Engineer: The target is a ketosteroid isomerase-related protein from Hymenobacter. Its site consists mostly of strands, with adjoining loops, and the binder is a helical minibinder of 66 residues.

Target sequence: MNITATPTDTARQALRLLAAIHTGGPIEPYLAMLTDDFVFYMPVGPFKGRNEGRERAAECYRQIAASGPHILYEEPFRITANGDTVVLEFEDGGTLFGGTPYHNRIAASFDVRDGKIAAYREYFGEIDVDLMVGMAGIAAQ

Starting binder: MRTLEQDERELEDVLEMAEAIARVYHAHKRENGDSDPERLRFYRRNMRAFAEEALELLKRIRRARQ

Analyst: Every structure and outcome here is computed, with nothing measured in a lab.

Engineer: Binder Val24 rests against target Thr80 and Val87, while Asp36, in the binder's loop, grazes target Arg78. Would V24I+D36H leave binding unaffected?

Analyst: No, predicted binding drops sharply. The variant has no reliable placement on the target, and the pair alone cannot show which mutation is responsible. The starting design stays.

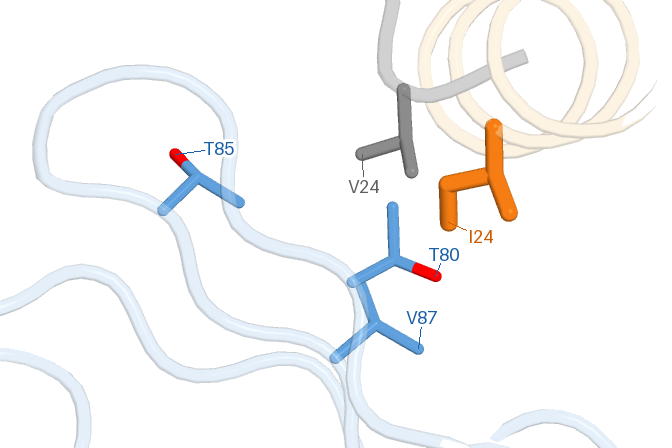
V24I near target Thr80, Thr85 and Val87, with the old side chain gray, the new one orange and target residues blue. Each close-up shows one of several predicted models, with close polar atoms joined by dashes; the text counts only contacts that most of the models share.

Engineer: Binder Ile21 and Phe50 both lean on target Tyr123. Would I21V+F50Y mature affinity?

Analyst: No, it greatly erodes predicted affinity and is dropped. The binding pose becomes uncertain. Trimming one side chain and adding a hydroxyl to the other may spoil the hydrophobic fit around Tyr123.

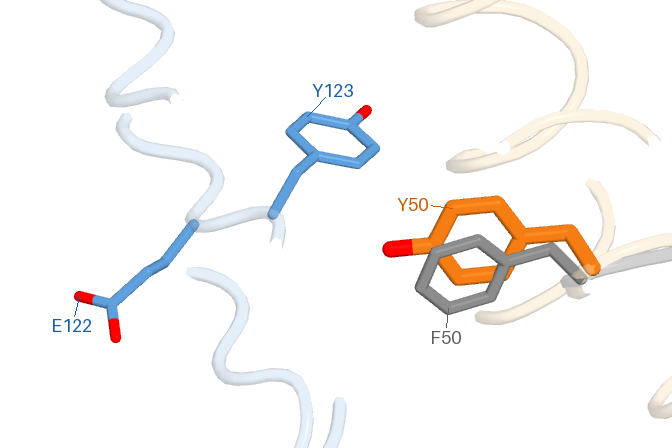
F50Y, overlaid on the earlier design's pose, beside target Glu122 and Tyr123.

Engineer: With D36H alone, replacing the aspartate that grazes target Arg78, how does the binder compare with the start?

Analyst: It is predicted to bind far worse, again without a dependable pose, and is set aside. D36H could thus account for the loss with V24I+D36H, though so faint a contact does not explain why.

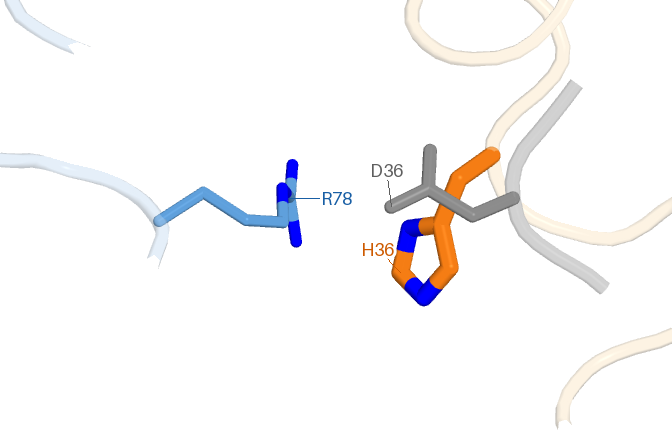
D36H beside target Arg78.

Engineer: Binder Arg39 lies against target Arg78 and hydrogen-bonds to Thr80 and the Ile79 backbone. What is the expected outcome of D36H+R39S?

Analyst: Probably much improved binding, making this the best design so far. His36 packs against and hydrogen-bonds to target Arg78, Ser39 bonds to target Glu89, and binder Arg30 gains a bond to target Asn82. R39S turns the His36 variant around, plausibly by removing a bulky positive charge beside Arg78. Whether it would help without His36 is unknown.

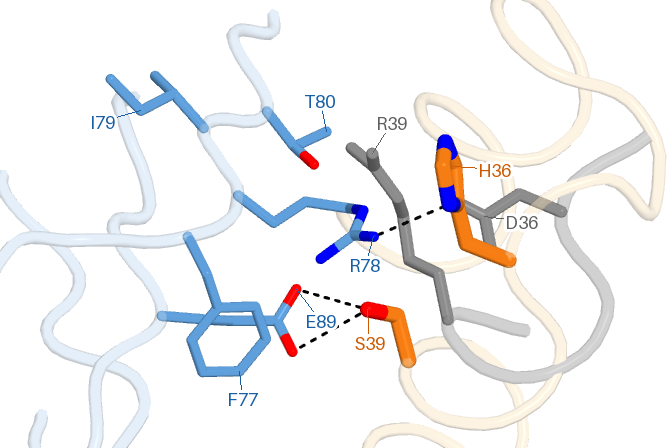
R39S and D36H among target Arg78, Ile79, Thr80 and Glu89.

Engineer: In that design, binder His28 touches target Arg78. Is the H28Y variant worse at binding?

Analyst: Yes, it is predicted to be worse, so histidine stays. Tyr28 sits against target Thr80 instead of Arg78, suggesting that the larger ring cannot settle in the same place.

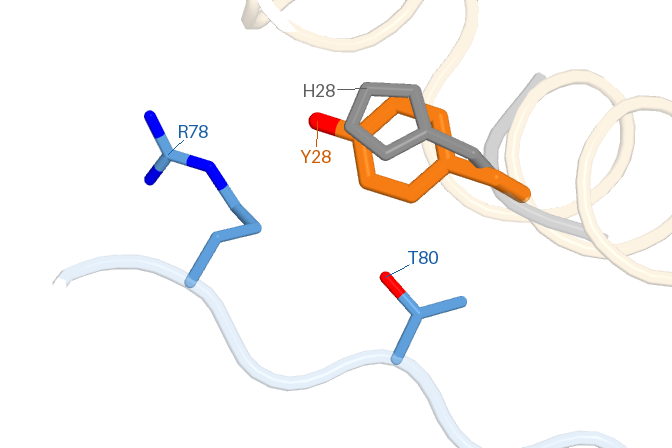
H28Y with target Arg78 and Thr80.

Engineer: Binder Glu38 contacts target Arg105, and binder Phe42 nestles among target Arg105 to Ala107 and Tyr123 to Gly125. Would E38Y+F42P leave binding unaffected?

Analyst: No, modelled binding falls steeply, and neither mutation is kept. No trustworthy pose emerges. Proline removes a well-packed ring and tends to break helices, so it is the likelier cause, although it is not isolated here.

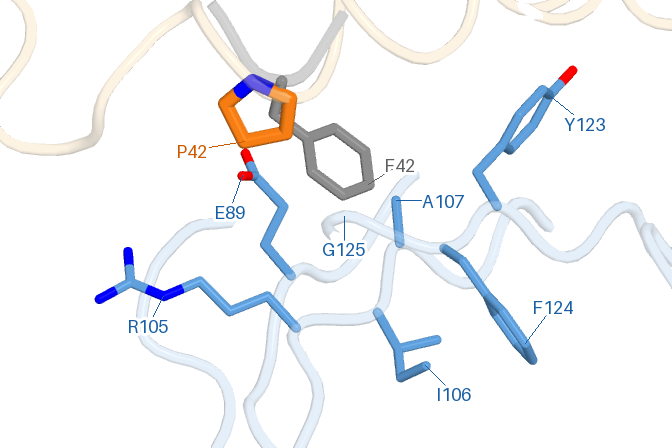
F42P, overlaid on the earlier design's pose, amid target Arg105, Ala107, Tyr123 and Phe124.

Engineer: Binder Asp13 touches target Arg50 and hydrogen-bonds to its backbone, while binder Ile21 meets target Tyr123. Would D13Y+I21K be affinity-maturing?

Analyst: No, computed affinity erodes severely, and the pair is discarded. The binder cannot be placed with confidence. Losing the aspartate's bond or putting a charge into hydrophobic packing could each be responsible.

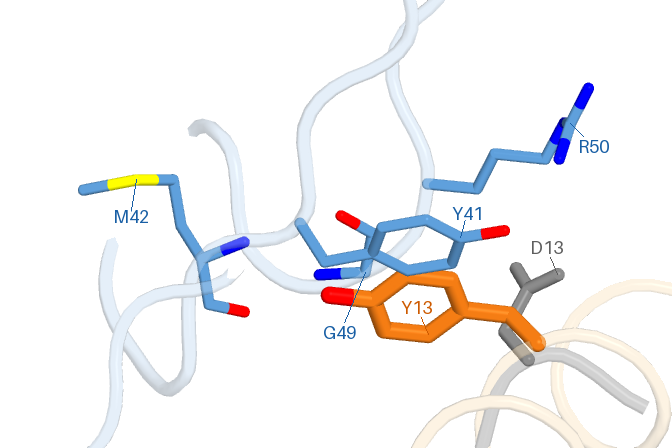
D13Y, overlaid on the earlier design's pose, near target Tyr41, Gly49 and Arg50.

Engineer: Binder Asn32 has no consistent contact with the target. Following N32Y, how does the binder compare with the best design so far?

Analyst: It is predicted to bind better, so N32Y is carried forward with D36H+R39S. Tyr32 lies against target Arg78 and hydrogen-bonds to the Ile79 backbone. The longer side chain apparently extends the interface, with a ring well suited to an arginine neighbour.

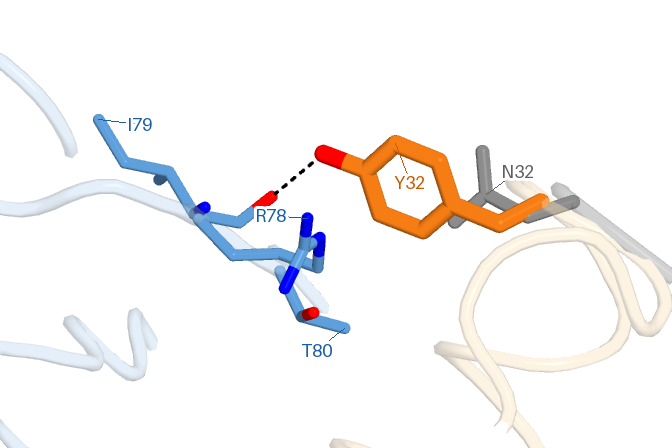
N32Y alongside target Arg78, Ile79 and Thr80.

Engineer: Binder Phe50 rests on target Tyr123. What is expected from F50L?

Analyst: Probably unchanged binding, and Phe50 stays. Leucine only brushes Tyr123, and binder His28 loses a hydrogen bond to target Thr80. Close aromatic packing at position 50 seems dispensable.

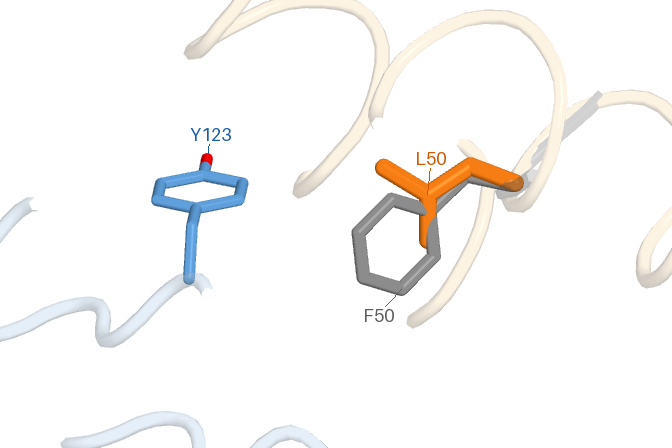
F50L next to target Tyr123.

Engineer: Binder Asn46 contacts target Tyr123 and hydrogen-bonds to the Phe124 backbone. Is N46D worse than the best design so far?

Analyst: Yes, predicted binding is far worse, with no reliable pose, so Asn46 remains. Aspartate is similar in size but cannot donate a hydrogen bond. It probably leaves an unsatisfied charge against the target backbone.

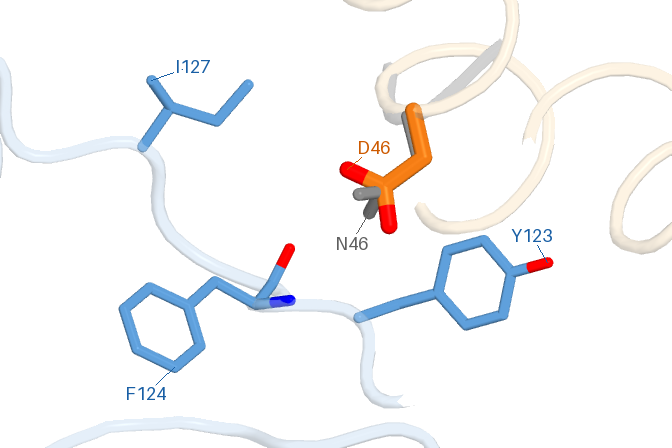
N46D near target Tyr123, Phe124 and Ile127.

Engineer: Binder Glu16 touches target Tyr41 and forms a salt bridge with Arg121. Binder Arg45 bonds to the backbone of target Phe124 and Gly125. Would E16M+R45Y leave binding unaffected?

Analyst: Yes, essentially unaffected in the prediction, and the pair is not adopted. Met16 lies against target Tyr41 and Arg121, and Tyr45 against target Gly125 and Glu126. New packing may offset the lost polar bonds, which include binder Asp13's bond to target Arg50.

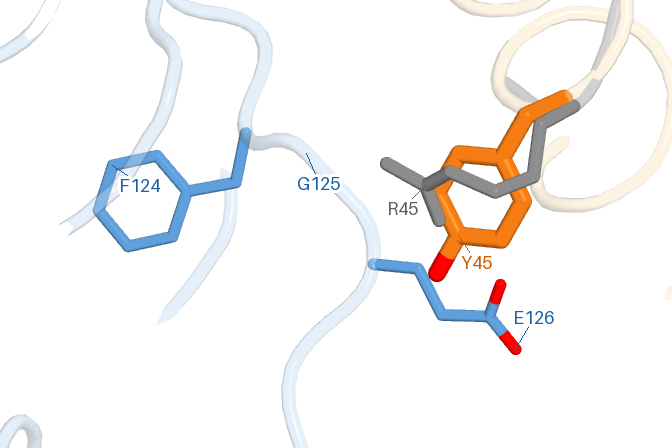
R45Y beside target Phe124, Gly125 and Glu126.

Engineer: Binder Ser39 now hydrogen-bonds to target Arg78, Glu89 and Arg105, and binder Glu53 pairs with target Lys48. Would S39E+E53D mature affinity?

Analyst: No, it erodes predicted affinity heavily and is rejected. The pose is unresolved. Glutamate may crowd the polar niche that serine fits, but the shorter Asp53 might also miss Lys48.

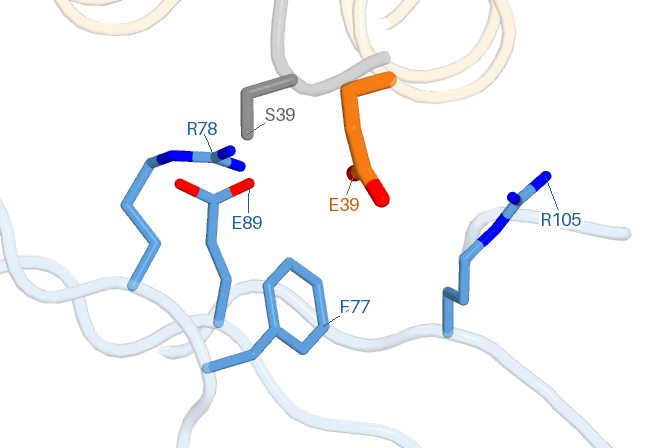
S39E among target Arg78, Glu89 and Arg105.

Engineer: Binder Ala20 sits against target Arg121, while binder Glu31 skims target Ile79, Thr80 and Ala81. How does A20I+E31R compare with the best design so far?

Analyst: It is modelled to bind worse and is not kept. Ile20 still meets Arg121, and Arg31 grazes Ile79, but binder Asp13 and Glu16 lose contacts with target Gly49, Arg50 and Tyr41. Extra bulk at position 20 might shift the helix, though the charge reversal could also contribute.

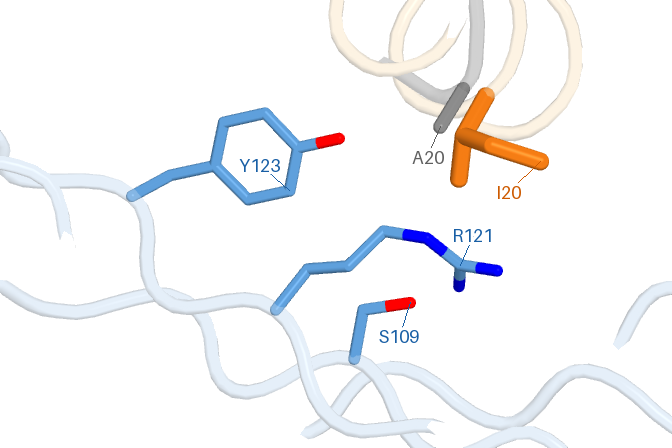
A20I with target Ser109, Arg121 and Tyr123.

Engineer: Binder Ala27 touches target Asn82, and binder Arg45 holds the backbone of target Phe124 and Gly125. What is the expected outcome of A27K+R45Q?

Analyst: Probably diminished binding, so both are left out. Lys27 reaches target Thr80, Ala81 and Asn82, while Gln45 scarcely meets Gly125. Binder Arg30 loses its bond to target Asn82, Tyr32 its packing against Arg78, and Ser39 its bond to Arg105. These losses may outweigh the additions.

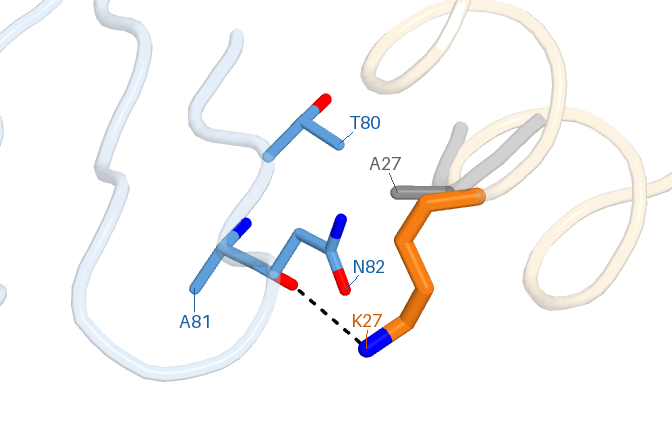
A27K near target Thr80, Ala81 and Asn82.

Engineer: Binder Glu38 forms a salt bridge with target Arg78 and contacts Arg105. Is E38Q+R45H, which also replaces the backbone-bonding Arg45, worse at binding?

Analyst: No, it is predicted to be equivalent, and the best design so far stands. Gln38 hydrogen-bonds to target Arg105, while His45 rests on target Glu126. Neither original charge appears essential when these contacts are available.

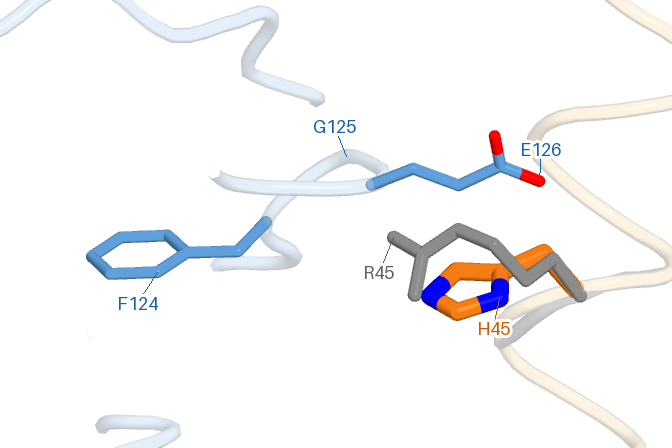
R45H beside target Phe124, Gly125 and Glu126.

Engineer: Binder His28 currently touches target Arg78 and hydrogen-bonds to Thr80. Would H28W leave binding unaffected?

Analyst: No, predicted binding drops greatly, so His28 is retained. Tryptophan contacts both residues but lacks the hydrogen bond. Together with H28Y, this suggests that a compact polar ring fits better than a large aromatic one.

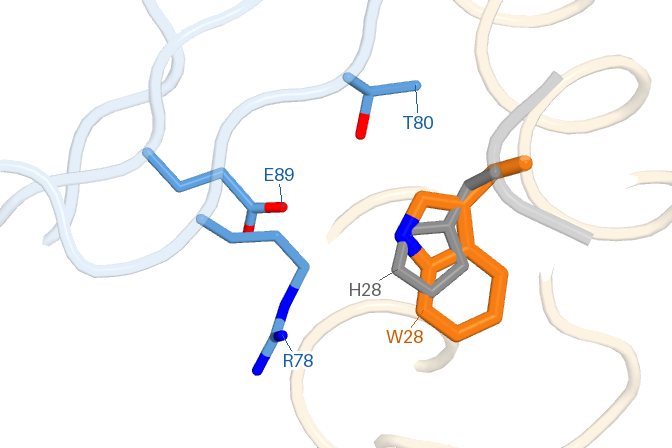
H28W with target Arg78, Thr80 and Glu89.

Engineer: Binder Glu16 leans on target Tyr41 and pairs with Arg121. Would E16Y count as affinity-maturing?

Analyst: No, predicted affinity stays flat, and Glu16 remains. Tyrosine packs against both residues and hydrogen-bonds to Arg121. As in the methionine variant, other contacts seem able to replace the salt bridge.

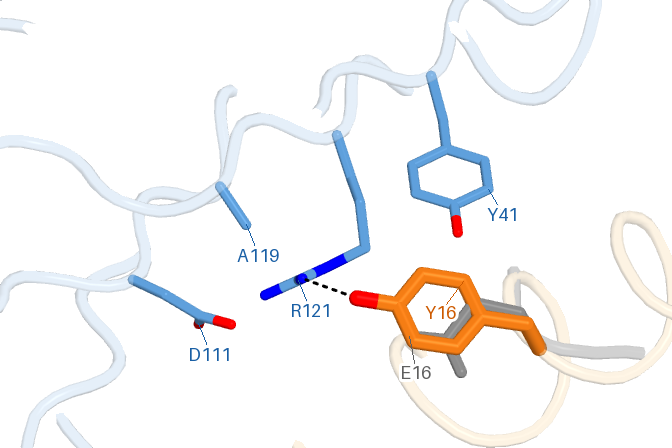
E16Y near target Tyr41 and Arg121.

Engineer: Binder Val24 contacts target Val87. Following V24I alone, how does the binder compare with the best design so far?

Analyst: It is expected to bind comparably, so valine stays. Isoleucine also reaches target Thr80, without evident benefit. This supports D36H as the problem in V24I+D36H, although the surrounding design has since changed.

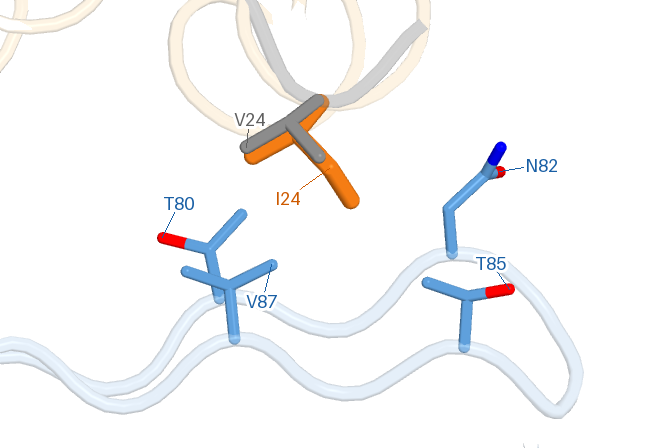
V24I among target Thr80, Asn82, Thr85 and Val87.

Engineer: Binder Ala27 sits against target Asn82. What is expected from A27E?

Analyst: Probably diminished binding, so alanine is kept. Glu27 spreads over target Thr80, Ala81 and Asn82, but binder Arg30 loses its bond to Asn82. The Lys27 variant loses it too, which points to side-chain length more than the sign of the charge.

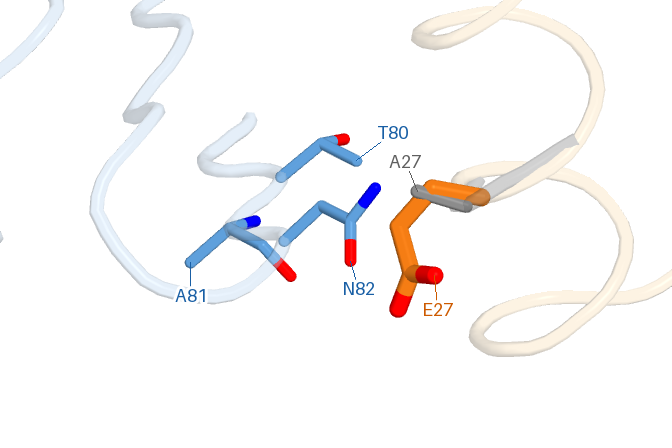
A27E near target Thr80, Ala81 and Asn82.

Engineer: Which design is best overall?

Analyst: The one carrying N32Y+D36H+R39S. Its interface is modelled with confidence, and its predicted binding is far better than that of the start.

Final binder: MRTLEQDERELEDVLEMAEAIARVYHAHKREYGDSHPESLRFYRRNMRAFAEEALELLKRIRRARQ

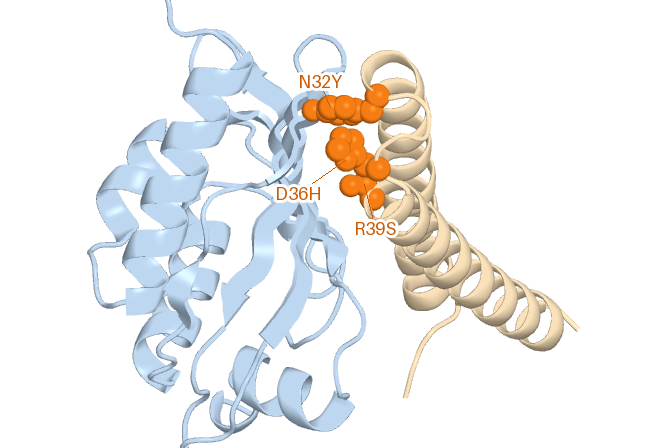
The whole final complex, with the target pale blue, the binder pale orange and side chains that differ from the start as orange spheres.

Engineer: What does this target want from a binder?

Analyst: Around target Arg78, the predictions favor binder Tyr32, a compact His28, and His36 paired with a small polar Ser39, which also reaches target Glu89 and Arg105. Around target Tyr123 and Phe124, they favor a neutral hydrogen-bond donor at binder position 46. Binder Met17, Ile21 and Phe42 supply hydrophobic packing there, though Met17 is never varied and the other two change only in pairs. A small Ala27 seems to let binder Arg30 reach target Asn82.

Binder positions 16, 24, 38, 45 and 50 tolerate some substitutions without predicted gain. The predictions argue against larger rings at 28, long charged side chains at 27, aspartate at 46, and His36 while Arg39 remains. Less certainly, because the evidence comes from paired mutations, they also disfavor proline at 42, glutamate at 39, lysine at 21 and extra bulk at 20.